# Substitutions in a minibinder designed against Streptococcus RimM

The target, from the Streptococcus 16S rRNA processing protein RimM, has the sequence: MSYGDIKKELKQLCENGWDASFSYAGQNCAIFPNTSTDFLVSIGDNDYHARSYDELINLDISGKTLVEVISKSTDIQYY

The starting design is a 79-residue minibinder: NSLLRFFNRRRDQLATYEDEEEKFSRLTGLAAMIRDIIGKEDPEAAERFARKVEARRPETPEELLDAIEEALLEYLASQ

The site consists mostly of β-strands. Target A30, F32, L40 and Y79 offer nonpolar surface, while target D19, D45, D47 and D75 supply negative charge. Binder helix 1 engages the site through S2, R5, F6, R9, R10 and Q13, and helix 2 through R26, L30, A32, M33, D36 and K40.

All structures and binding outcomes described here are computed, and none has been measured. Each variant is made from, and compared with, the best design so far.

## Helix 1 across the target strands

R5H/F6W is predicted to bind more weakly than the starting design. Binder R5 forms a salt bridge with target D47, lies against D45 and hydrogen-bonds to S42 and the G44 backbone, whereas histidine offers only a hydrogen bond to D47. Tryptophan at binder position 6 covers the same target residues as phenylalanine: N28, C29, A30 and F32. The shorter, mostly neutral histidine is the likelier cause, although the substitutions are not tested separately.

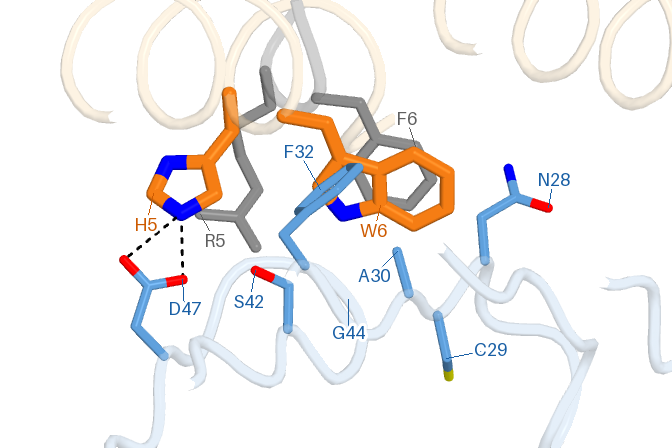
R5H/F6W near target N28, F32, S42 and D47, with old side chains in gray, new ones in orange and target residues in blue. Throughout, dashed lines are the polar contacts of just the one model drawn; the discussion ignores those that don't recur across predictions.

R10A weakens predicted binding greatly. The arginine pairs with target D19, rests on F32 and hydrogen-bonds to the P33 backbone; alanine keeps only the F32 contact. Elsewhere on the binder, S2 and R5 lose contacts, while R9 gains hydrogen bonds to target S42, G44 and D45. This rearrangement suggests that R10 helps to position the whole helix.

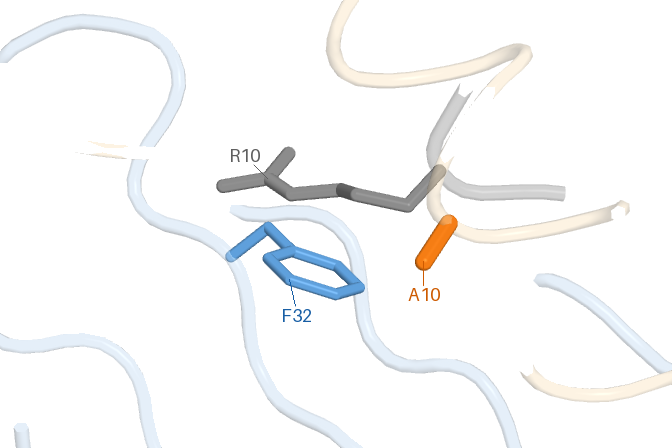
R10A beside target F32, with the old binder laid onto the new pose.

Q13L/A15K is predicted to bind more tightly and becomes the best design so far. Binder position 13 gives up a hydrogen bond to the target F32 backbone, but the leucine still lies against target F32 and N34 and now reaches L40. Nonpolar packing may therefore be worth more here than the polar bond. Binder position 15 has no lasting contact as either alanine or lysine, though added positive charge could also help near an acidic target.

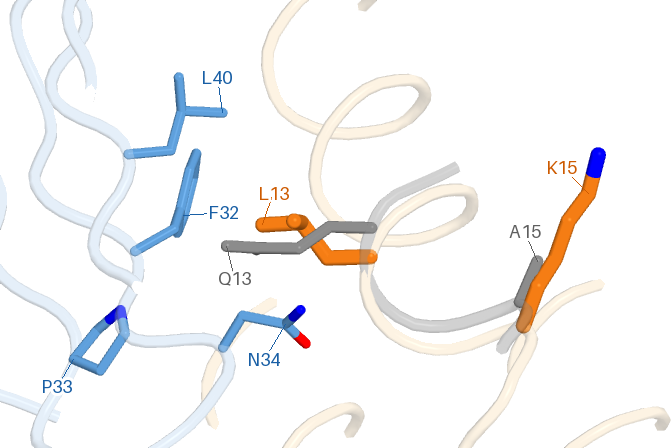
Q13L/A15K with target F32, P33, N34 and L40.

## Contacts around the target aspartates

With R26E, the binder is predicted to bind more weakly. Its arginine donates a hydrogen bond to the target P33 backbone, which glutamate cannot do, and the new negative charge sits close to target D19. Binder L13 also loses touch with target L40. Repulsion and the missing donor plausibly both contribute.

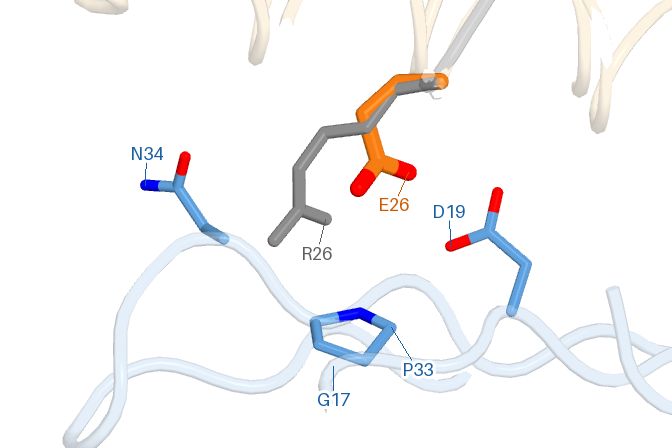
R26E with target G17, D19, P33 and N34.

Predicted binding is far weaker for R5Y/K40E. Tyrosine lies against target D45 and D47 and hydrogen-bonds to the latter, but lacks the arginine's salt bridge and its bonds to target S42 and G44. At binder position 40, a salt bridge with target D75 gives way to a close approach of like charges. Both substitutions make the binder less positive beside aspartates, and their shares of the loss cannot be separated.

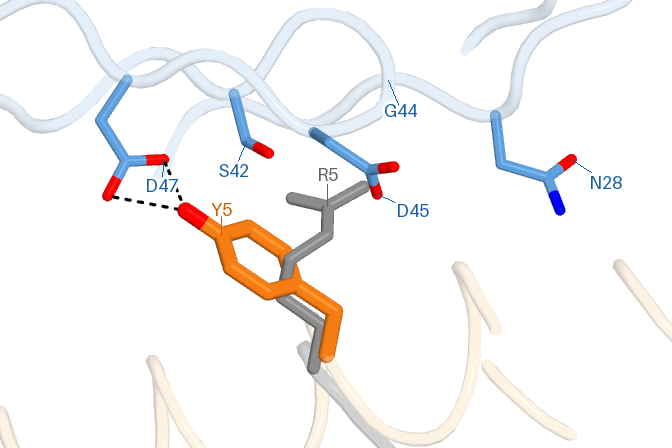
R5Y with target N28, S42, G44, D45 and D47.

## Either side of target F32

L13Y/M33L is predicted to bind more weakly. Tyrosine hydrogen-bonds to the target N34 backbone but gives up the packing of binder L13 against target F32 and L40, and binder R5 loses its bond to target S42. Leucine at binder position 33 meets target S21, F32 and Y79, just as methionine does. These contacts alone do not establish which substitution is responsible.

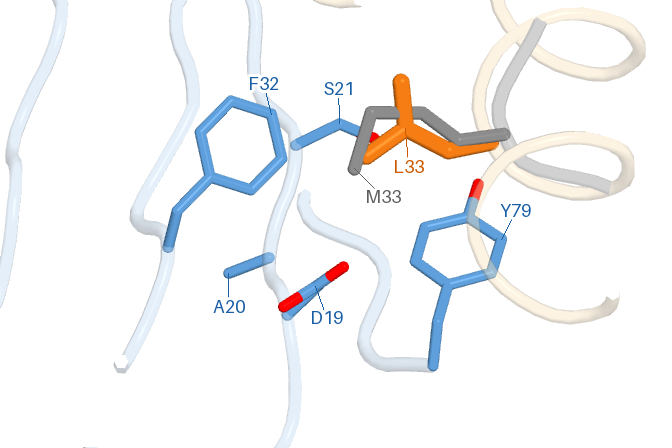
M33L with target D19, A20, S21, F32 and Y79.

R26Q also gives weaker predicted binding. Glutamine hydrogen-bonds to the backbone of target G17 instead of P33. Because a neutral residue loses ground here as glutamate does, repulsion is unlikely to be the whole explanation; the reach or positive charge of arginine seems useful in itself.

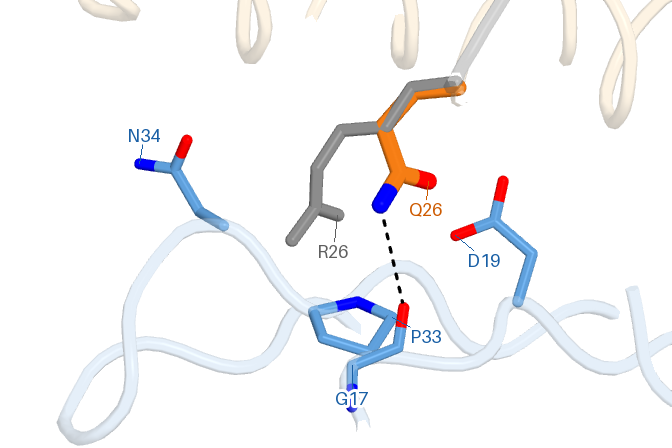
R26Q with target G17, D19, P33 and N34.

L13Y alone leaves predicted binding about the same, and leucine is retained. The tyrosine trades contact with target F32 and L40 for a hydrogen bond to the N34 backbone and packing against T35. Binder R10 gains a bond to target N34, while binder R5 loses its bond to target S42. These exchanges appear to balance, which points to M33L as the liability in L13Y/M33L, despite its unchanged contact partners.

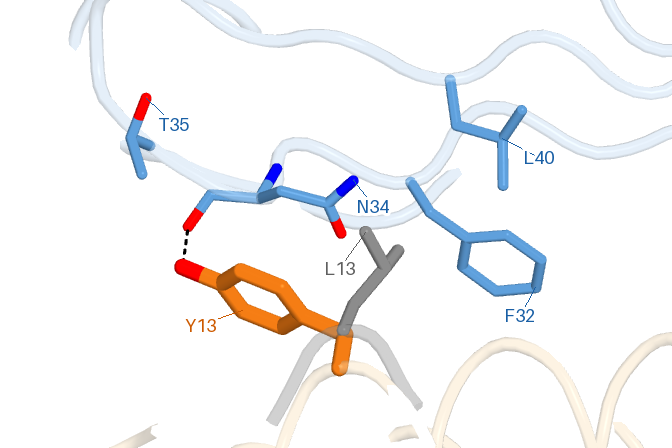
L13Y with target F32, N34, T35 and L40.

## Helix 2 along target S21 and Y79

M33I/D36P is predicted to bind far more weakly. The modelled complex is too uncertain for any new contacts to be assigned. Before the change, binder M33 lies against target S21, F32 and Y79, and binder D36 both touches and hydrogen-bonds to Y79. Proline lacks the backbone NH needed within a helix and β-branched isoleucine is less adaptable than methionine, so either could disturb this surface.

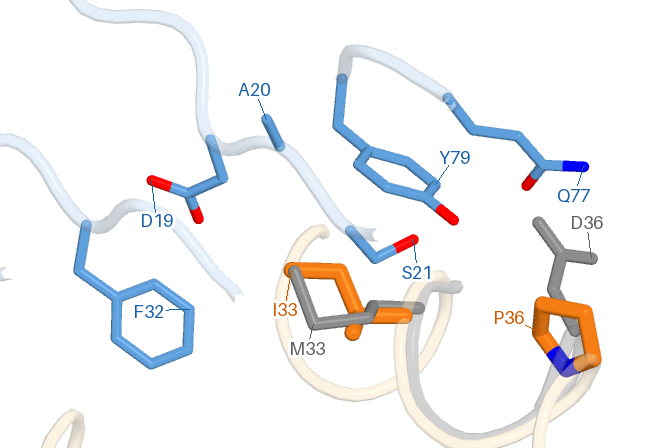
M33I/D36P with target S21, F32, Q77 and Y79.

For I37K, the prediction is weaker binding. Isoleucine only grazes target N28, whereas lysine hydrogen-bonds to target S21 and the C29 backbone. The added bonds do not explain the result. One possibility is that they fail to repay the cost of drawing a charged group out of water.

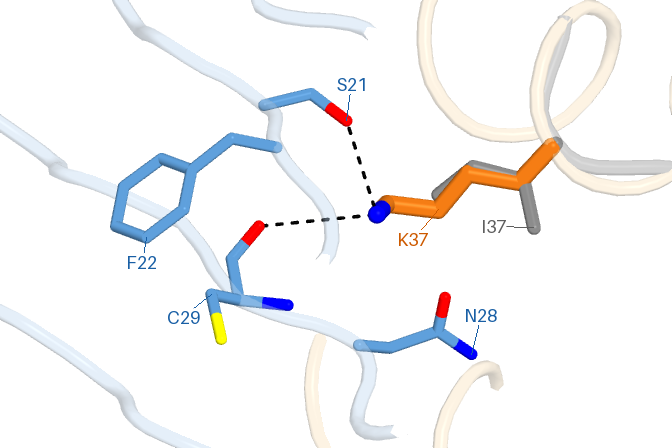
I37K with target S21, F22, N28 and C29.

## The rim around target N28

R5P is expected to bind more weakly. Proline makes no sustained contact, so the arginine's links to target S42, G44 and D47 disappear. The bond from binder S2 to target N28 goes too, perhaps because the start of the helix shifts. New hydrogen bonds from binder R9 to target S42 and from binder Y17 to the target P33 backbone apparently do not compensate.

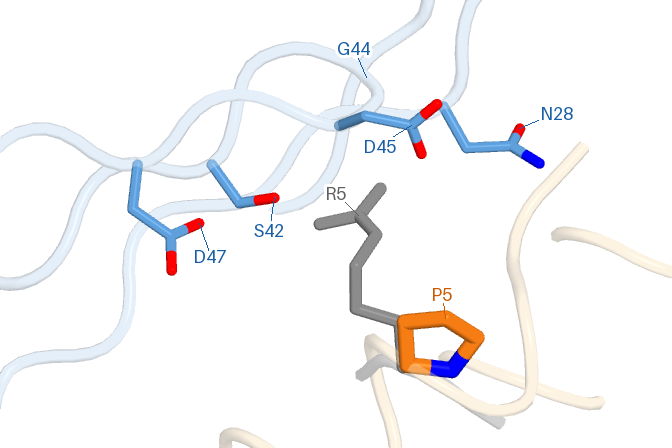
R5P with target N28, S42, G44, D45 and D47.

I37A/K40I causes a large drop in predicted binding. Alanine loses the marginal contact with target N28, and the new isoleucine touches target D75 without the lysine's salt bridge. Binder R5 gains a bond to the target D45 backbone. Reduced bulk at position 37 or a nonpolar group against a carboxylate could be at fault, but this variant does not distinguish them.

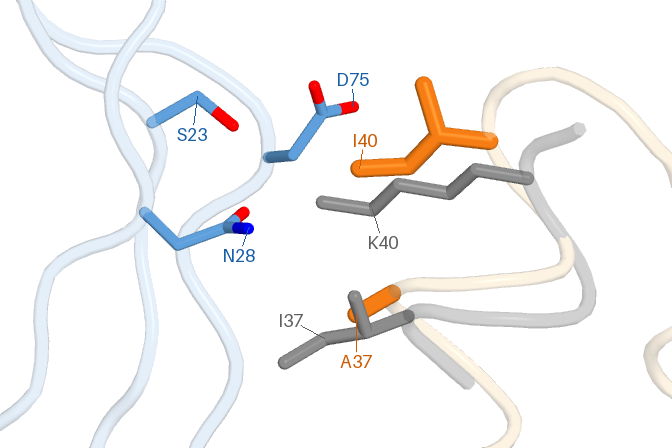
I37A/K40I with target S23, N28 and D75.

## The surface between target F32 and Y79

M33V is predicted to bind far more weakly. Valine keeps contact with target Y79 but not with S21 or F32, and binder L13 also comes away from target F32. A short, branched side chain seems unable to span the surface that methionine covers.

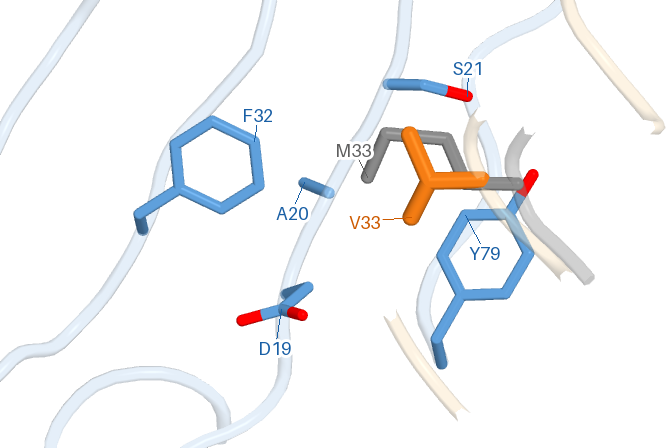
M33V with target D19, A20, S21, F32 and Y79.

M33F likewise gives much weaker predicted binding. The ring keeps target S21, F32 and Y79 as partners and adds A30, while binder L13 loses target L40. The contacts hardly account for so large a loss. Taken with the valine and leucine variants, it suggests a need for the slender, flexible shape of methionine, beyond hydrophobicity alone.

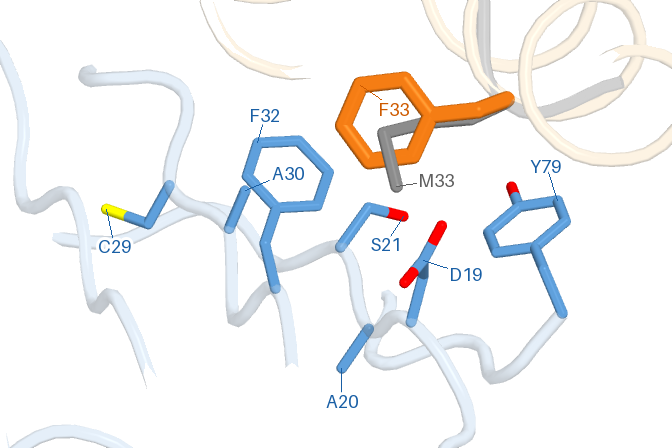
M33F with target S21, A30, F32 and Y79.

The combination R10K/M33F is predicted to bind far more weakly as well. Lysine preserves the salt bridge with target D19 but lacks the arginine's contact with target F32 and its bond to the P33 backbone. Phenylalanine has the same partners as in the preceding variant. Since M33F alone produces a large loss, the effect of R10K remains unresolved.

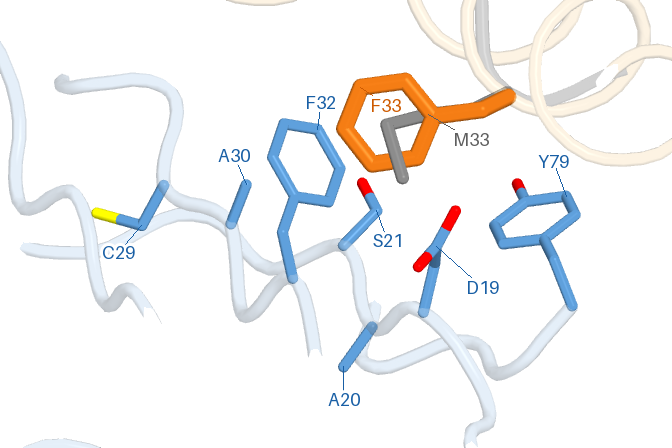
M33F in the R10K/M33F variant, with target S21, A30, F32 and Y79.

## The flanks of the site and the binder's helical frame

Y17L/K40Q is predicted to bind more tightly, and both substitutions join Q13L/A15K in the best design so far. Binder Y17 lies against target N34 and bonds to its backbone; leucine only skims that residue, and binder T16 now hydrogen-bonds to it. Glutamine at binder position 40 replaces the salt bridge to target D75 with glancing contacts to target S23, N28 and D75. That salt bridge is thus dispensable in this setting, but the contacts do not clearly explain the gain, and neither substitution can be credited alone.

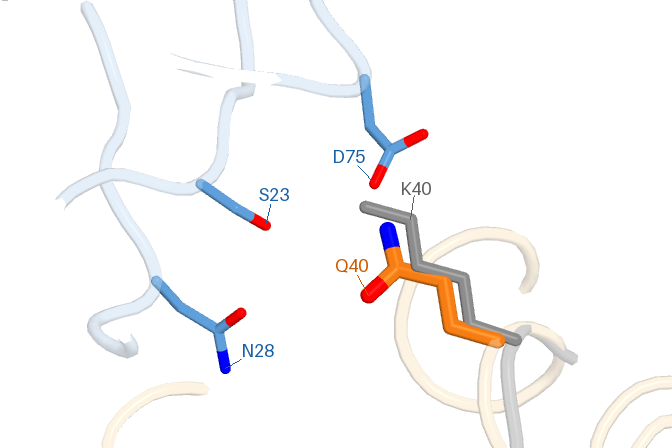
K40Q with target S23, N28 and D75.

Weaker binding is predicted for R9H/R26G. Histidine rests against target F32 and L40 but forfeits the salt bridge with D47. Glycine removes the bonds from binder R26 to the backbone of target P33 and N34, and may also loosen helix 2. Binder R10, L13 and T16 lose contacts with target P33, L40 and N34, respectively, so the disruption extends beyond the substituted positions.

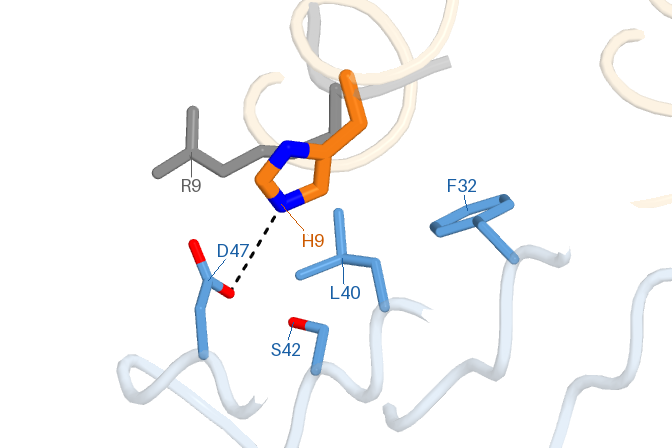
R9H with target F32, L40, S42 and D47.

L14N is predicted to bind more tightly and is carried forward. Neither leucine nor asparagine at this helix 1 position makes lasting contact with the target, but binder R26 gains a hydrogen bond to the target G17 backbone. The benefit is presumably indirect, perhaps a small adjustment in how the helices sit.

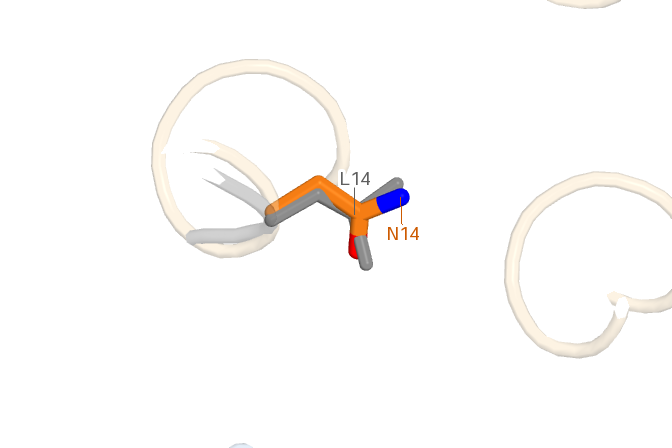
L14N, with no target residue close enough to be drawn.

## The interface as a whole

The best design overall carries Q13L/L14N/A15K/Y17L/K40Q. It is predicted to bind far more tightly than the starting design, and its interface is modelled with confidence.

Its sequence is: NSLLRFFNRRRDLNKTLEDEEEKFSRLTGLAAMIRDIIGQEDPEAAERFARKVEARRPETPEELLDAIEEALLEYLASQ

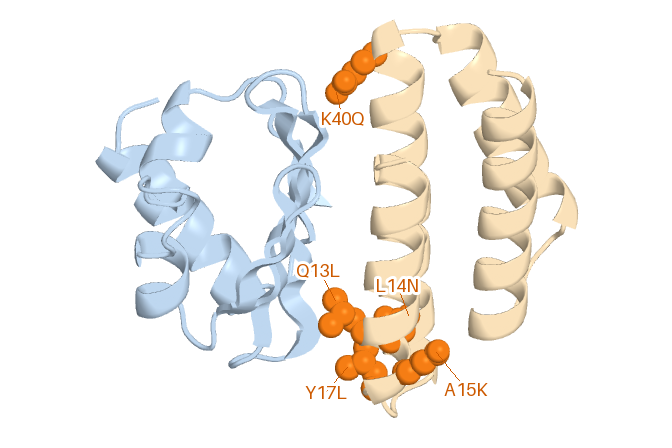
The final complex, with the target in pale blue, the binder in pale orange and side chains that differ from the start as orange spheres.

The predictions favor a nonpolar center on target F32, formed by binder F6, L13 and M33. Position 33 appears especially demanding: methionine spans target S21, A30, F32 and Y79, and every variant with a branched or aromatic replacement fares worse. Position 13 accepts leucine or tyrosine. Binder A32 and D36 cover target Y79, and binder S2 and T16 bond to target N28 and N34, although none of these positions, nor F6, is tested alone.

Around this center, the predictions favor arginines that reach the target's aspartates and backbone. In the final model, binder R5 pairs with target D45, R9 with D47 and R10 with D19, while binder R26 bonds to the backbone of target G17, P33 and N34. Single substitutions support keeping R5, R26 and especially R10; the evidence for R9 comes only from a paired change. Positive charge is not favored everywhere, since glutamine serves at binder position 40 and lysine at position 37 weakens predicted binding.

The predictions argue against acidic residues facing target D19 or D75, proline in the contacting helices, and shorter replacements for the arginines. Added contacts do not guarantee a gain, and positions outside the interface, such as binder position 14, can still improve predicted binding.